An arginine on a helix of the ribonuclease VapC from Deinococci marks the site considered here. It lies between a lysine and a phenylalanine, with tyrosine, leucine and acidic side chains close by, and neighbouring loops complete the surface offered to a nanobody.

The target sequence is: MLTDSVSVLADTSGVLALLDKSDPAHEAAKTYLQTLIVPSTILCEVDYLASKRFGSLSARRFLASLISGRVALLNAELRDLELTYQLMERYADAEIGFVDASLIALAEHHGIRRVLTLDRRHFHFVAAPSLGYLELLP

The starting nanobody is: QVQLVESGGGLVQSGDSLRLSCTASGRTFIINLMGWYRQAPGKRRELVADILDTGLPYYADSVKGRFTISRDNTKDTVYLQMNSLKPEDTAVYYCNAANVFTRVEYWGKGTQVTVSS

All structures and binding outcomes described here are computed predictions, not laboratory measurements. Residues are numbered sequentially along each chain, without an antibody numbering scheme.

In the starting model, target Arg53 forms a salt bridge with Asp50 of the binder's CDR2 and lies against framework Leu47 and Tyr58. CDR1 meets target Leu49 and Lys52, CDR3 covers the helix from Glu45 to Lys52, and CDR2 also reaches Leu118 and Asp119. Each variant is made from the best design so far, the parent, and judged against it.

Mutating valine 100 to leucine in CDR3 gives a variant that comes out behind in the prediction. Both side chains rest against target Glu45, Tyr48 and Leu49, but the binder's adjacent Phe101 loses its contact with Glu45. The longer leucine may displace its neighbour while finding no new partner itself.

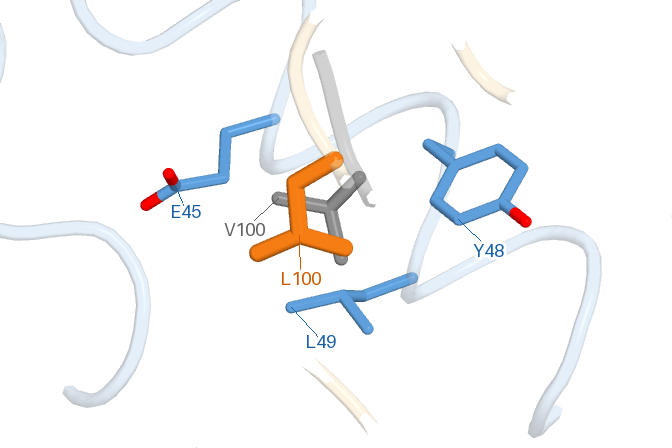
Valine 100 to leucine, with the old side chain in gray, the new one in orange, and target Glu45, Tyr48 and Leu49 in blue. Each close-up shows one of several predicted models, with close polar atoms joined by dashes; some don't hold up in repeat predictions, and the text doesn't count them.

A variant combining aspartate 50 to glutamate with glycine 55 to aspartate, both in CDR2, falls far behind in the prediction. In the parent, Asp50 pairs with target Arg53, while Gly55 has no consistent partner. The variant cannot be placed reliably on the target. A lengthened acid could misalign the salt bridge, or losing glycine could strain the loop.

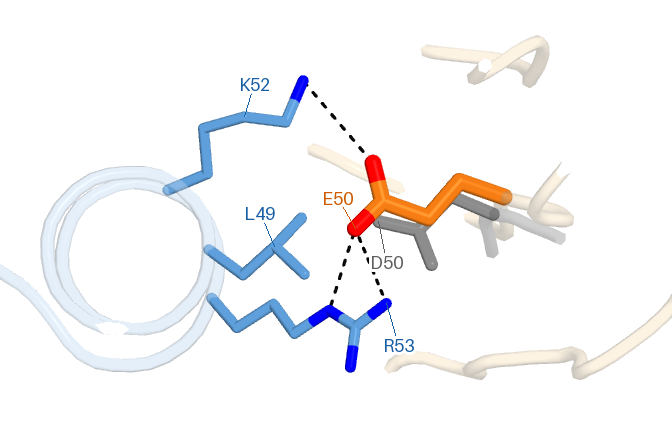
Aspartate 50 to glutamate, beside target Leu49, Lys52 and Arg53.

Changing framework tyrosine 58 to threonine and CDR3 phenylalanine 101 to tyrosine also leaves the design far behind. The parent's Tyr58 lies against target Arg53 and Phe54, and its Phe101 against Glu45 and Val99. No dependable binding geometry emerges, so the cost of removing one ring cannot be separated from that of adding a hydroxyl to the other.

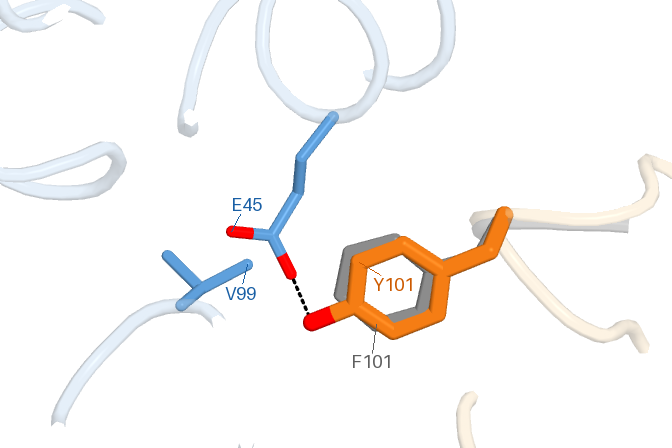
Phenylalanine 101 to tyrosine, with target Glu45 and Val99.

With leucine 33 to phenylalanine in CDR1 and phenylalanine 101 to histidine in CDR3, the variant comes out ahead in the prediction. Phe33 covers target Leu49 and Lys52 as leucine did, but with a broader face. His101 gives up target Val99 and adds a hydrogen bond to Glu45, plausibly a better match for that carboxylate. Elsewhere, binder Leu52 gains contact with target Leu49 and binder Tyr58 hydrogen-bonds to the Arg53 backbone, while binder Tyr37 no longer rests on target Lys52. Neither mutation can be credited alone, and both pass into the new parent.

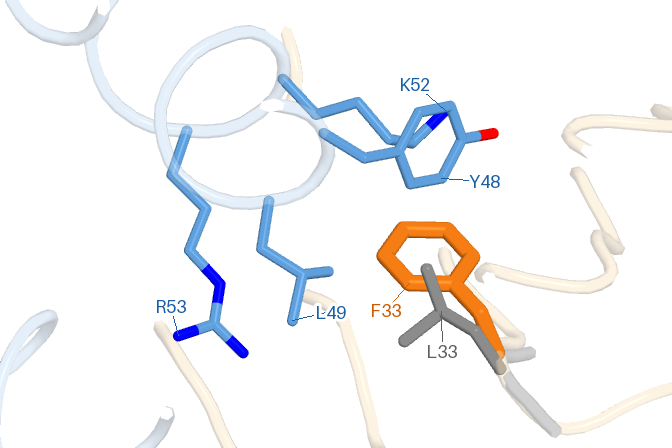
Leucine 33 to phenylalanine, among target Tyr48, Leu49, Lys52 and Arg53.

Tyrosine 58 to isoleucine, made alone, comes out far behind this parent. The model no longer settles on a bound arrangement. Isoleucine has neither the hydroxyl that bonds to the backbone of target Arg53 nor a flat ring to lay against Arg53 and Phe54, which suggests that hydrophobicity is insufficient here.

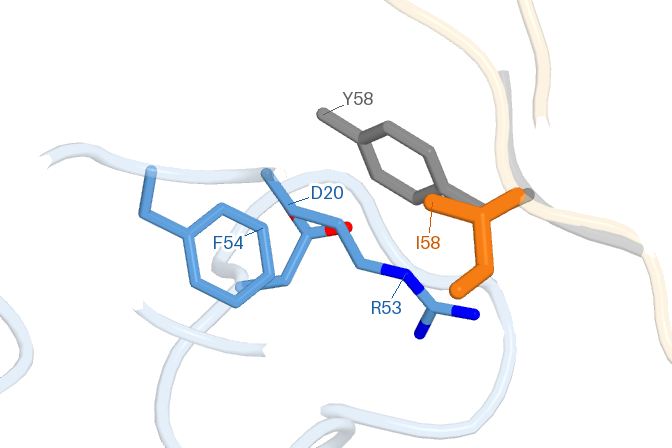
Tyrosine 58 to isoleucine, overlaid on the parent's pose near target Asp20, Arg53 and Phe54.

The prediction likewise puts tyrosine 58 to aspartate far behind, with no trustworthy placement. An acid might seem a natural partner for target Arg53, but it sacrifices the ring's packing surface and may be repelled by target Asp20.

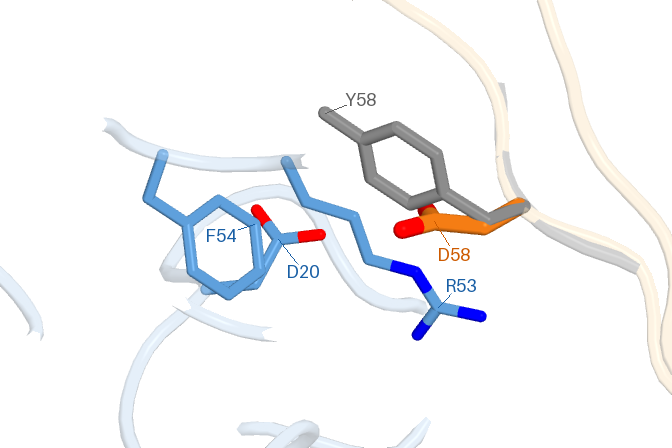
Tyrosine 58 to aspartate, set on the parent's pose with target Asp20, Arg53 and Phe54.

Aspartate 50 to glutamate together with leucine 56 to glutamine in CDR2 comes out far behind. The mutations alter the salt-bridge partner of target Arg53 and put a polar amide where leucine met target Leu118, and the resulting complex is too uncertain to interpret. Both variants containing Glu50 fare badly, hinting that the acid's length matters, although neither isolates it.

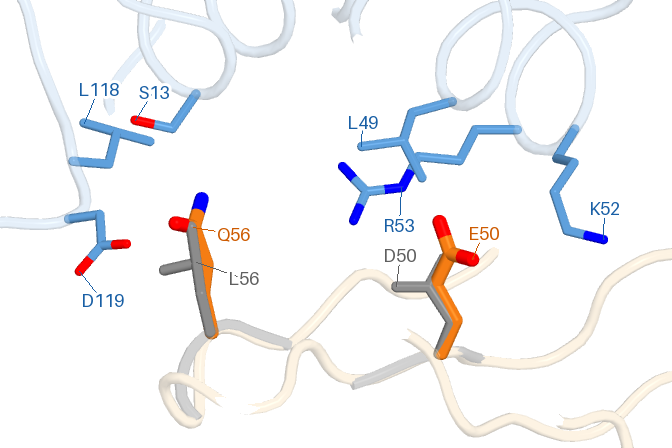
Aspartate 50 to glutamate and leucine 56 to glutamine, overlaid on the parent's pose near target Lys52, Arg53, Leu118 and Asp119.

Pairing tyrosine 58 to glutamate with arginine 103 to valine sends the design far behind in the prediction. In the parent's CDR3, Arg103 forms a salt bridge with target Asp47, hydrogen-bonds to the Cys44 backbone and leans on Tyr48. Valine cannot supply those polar interactions, and the ring at binder position 58 is gone too. Either loss could explain why no credible complex is modelled.

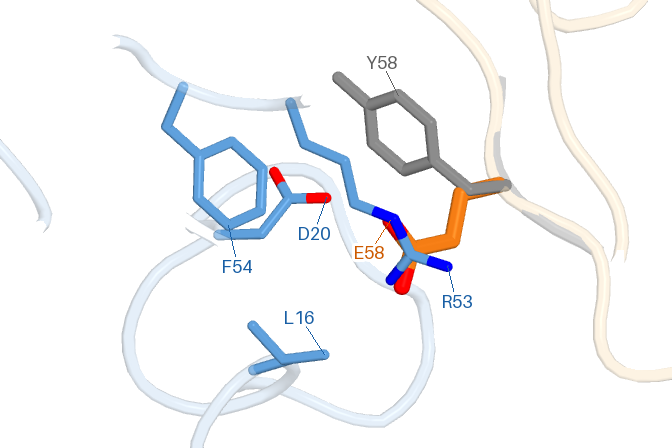
Tyrosine 58 to glutamate, placed on the parent's pose among target Leu16, Asp20, Arg53 and Phe54.

Returning phenylalanine 33 to leucine while mutating leucine 56 to threonine yields a variant far behind its parent. Leu33 still meets target Leu49 and Lys52, but Thr56 only grazes Asp119, where leucine had rested on Leu118. Binder Leu52 also loses target Leu49. Thinner hydrophobic packing is a likely cause, though each mutation's share is unknown.

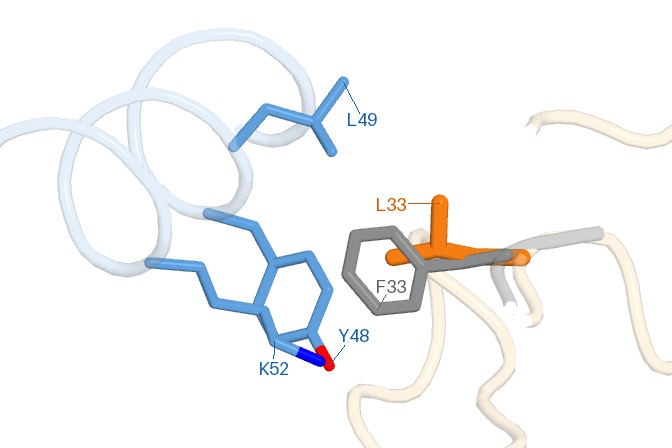
Phenylalanine 33 to leucine, beside target Tyr48, Leu49 and Lys52.

The variant with aspartate 53 to isoleucine in CDR2 and alanine 98 to methionine in CDR3 comes out far behind. Binder Asp53 only brushes target Arg121 in the parent, whereas Ala98 sits directly against target Tyr48. Methionine may be too large for that space, but the variant's position is unresolved and the CDR2 mutation could also be responsible.

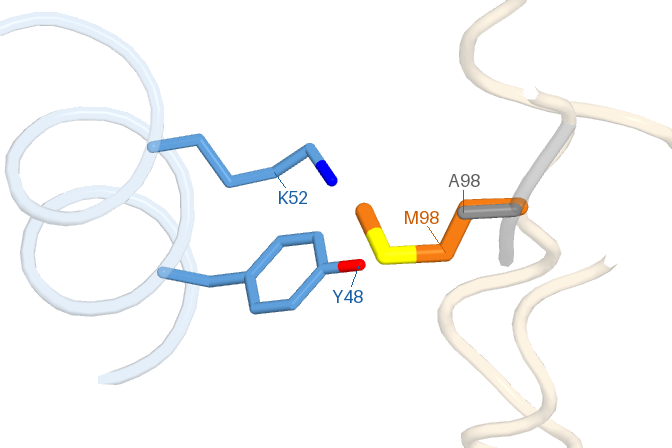
Alanine 98 to methionine, superimposed on the parent's pose with target Tyr48 and Lys52.

Threonine 54 to tyrosine in CDR2 comes out behind in the prediction. Threonine lies against target Asp119, and tyrosine extends that contact to Ser13, Leu118 and Arg121. Meanwhile, framework Asp61 loses its hydrogen bond to target Ser22, and framework Lys64 its bond to that serine's backbone. The larger ring may shift the binder, gaining local packing at a cost elsewhere.

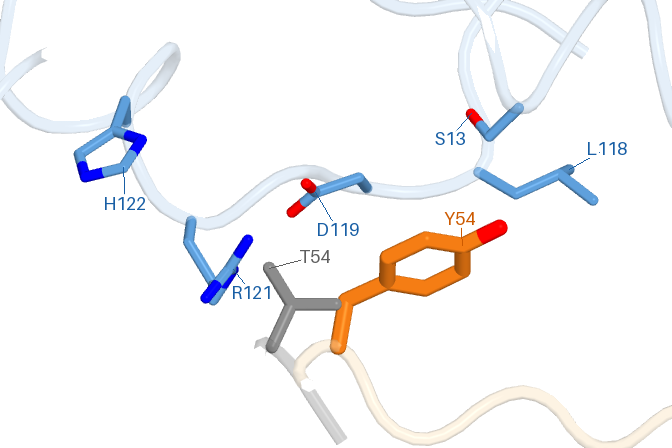
Threonine 54 to tyrosine, among target Ser13, Leu118, Asp119, Arg121 and His122.

Leucine 52 to tryptophan in CDR2, combined with valine 100 to histidine, lands far behind. Both parent residues touch target Leu49, and Val100 also meets Glu45 and Tyr48. Bulky rings could crowd this helix face, although there is no reliable model of the complex to confirm it.

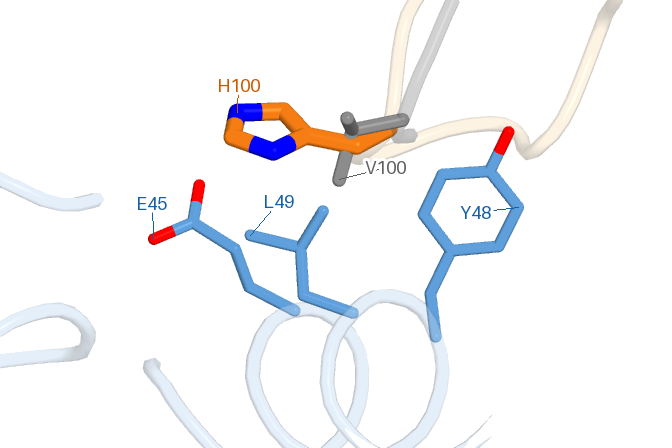
Valine 100 to histidine, with target Glu45, Tyr48 and Leu49.

When glycine 55 to glutamate accompanies tyrosine 58 to glutamine, the variant is far behind in the prediction and its placement is uncertain. Gly55 makes only glancing contact with target Arg121, but may matter for loop shape. Glutamine can form hydrogen bonds, yet lacks the ring that lay against target Arg53 and Phe54.

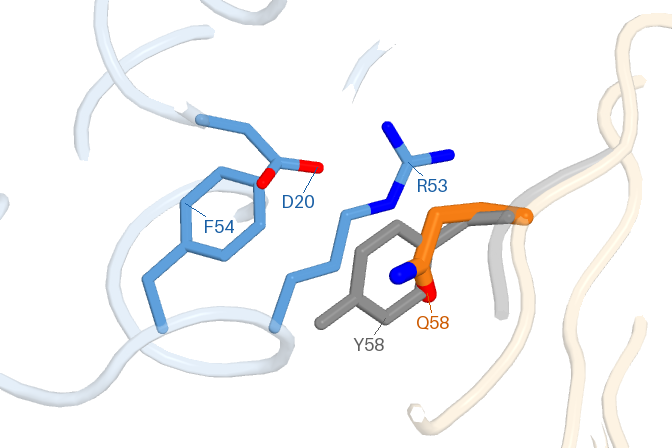
Tyrosine 58 to glutamine, overlaid on the parent's pose beside target Asp20, Arg53 and Phe54.

Tyrosine 58 to tryptophan comes out ahead in the prediction and is carried into the new parent. The indole keeps the packing against target Arg53 and Phe54, and exchanges the hydrogen bond to the Arg53 backbone for one to Asp20. Binder Leu47 gains contact with target Lys52, while binder Val100 loses Glu45. This position appears to prefer an aromatic face bearing a hydrogen-bond donor, a combination that threonine, isoleucine, aspartate, glutamate and glutamine all lack.

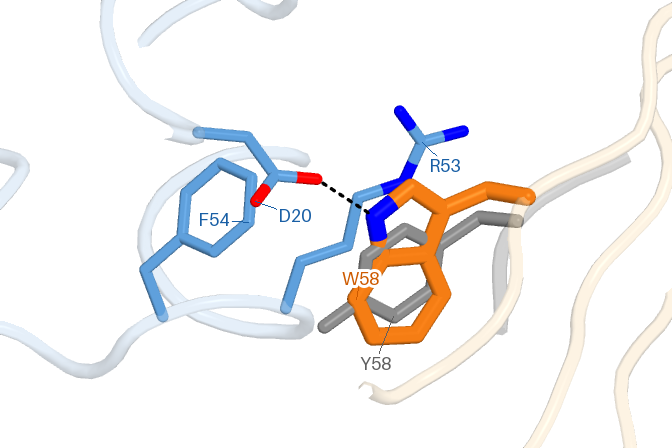
Tyrosine 58 to tryptophan, with target Asp20, Arg53 and Phe54.

Mutating leucine 52 to isoleucine puts the variant behind in the prediction. In this parent, binder Leu52 merely skims target Arg53, and isoleucine lightly touches both Arg53 and Asp119. These faint contacts do not explain the result.

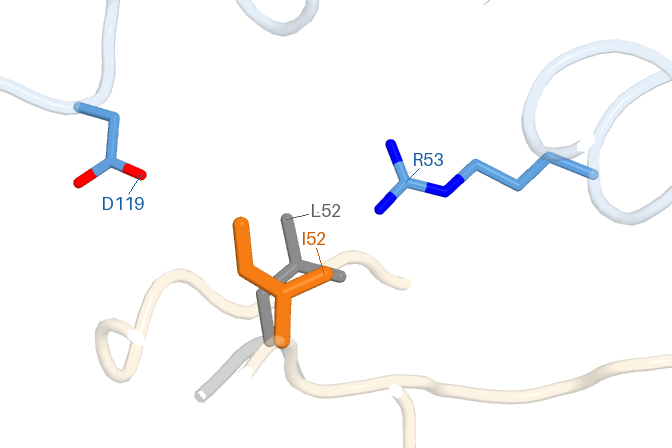
Leucine 52 to isoleucine, near target Arg53 and Asp119.

The best design overall carries leucine 33 to phenylalanine, tyrosine 58 to tryptophan and phenylalanine 101 to histidine. It comes out far ahead of the starting nanobody in the prediction, with a confidently modelled interface.

Its sequence is: QVQLVESGGGLVQSGDSLRLSCTASGRTFIINFMGWYRQAPGKRRELVADILDTGLPWYADSVKGRFTISRDNTKDTVYLQMNSLKPEDTAVYYCNAANVHTRVEYWGKGTQVTVSS

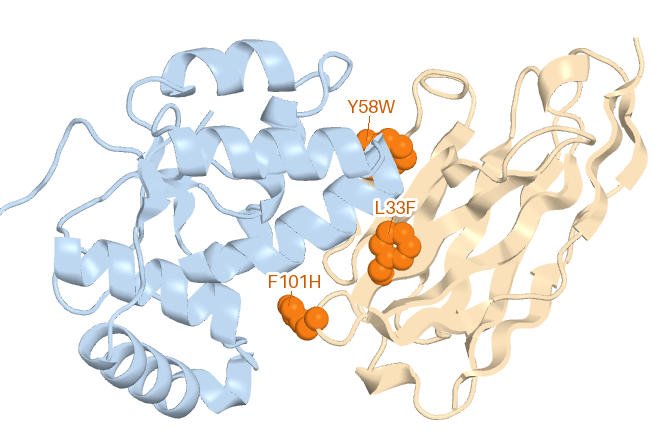
The whole final complex, with the target in pale blue, the binder in pale orange and the side chains that differ from the start as orange spheres.

Against this target, the predictions favor a binder that meets Arg53 with both charge and an aromatic surface: aspartate at position 50 and a hydrogen-bonding ring at 58, preferably tryptophan. They also favor, as a pair, Phe33 over target Leu49 and Lys52 and His101 beside target Glu45. The best model retains compact Ala98 and Val100 against target Tyr48, salt bridges from binder Arg103 and Glu105 to target Asp47 and Lys52 respectively, and Thr54 and hydrophobic Leu56 along the loop bearing target Leu118 and Asp119.

The clearest thing to avoid is a nonaromatic side chain at binder position 58. The predictions also disfavor extra bulk at 54 or 100 and isoleucine at 52. Mutations at 50, 53, 55, 56, 98 and 103 fall behind only in combinations, so the case for keeping each of those residues is less certain.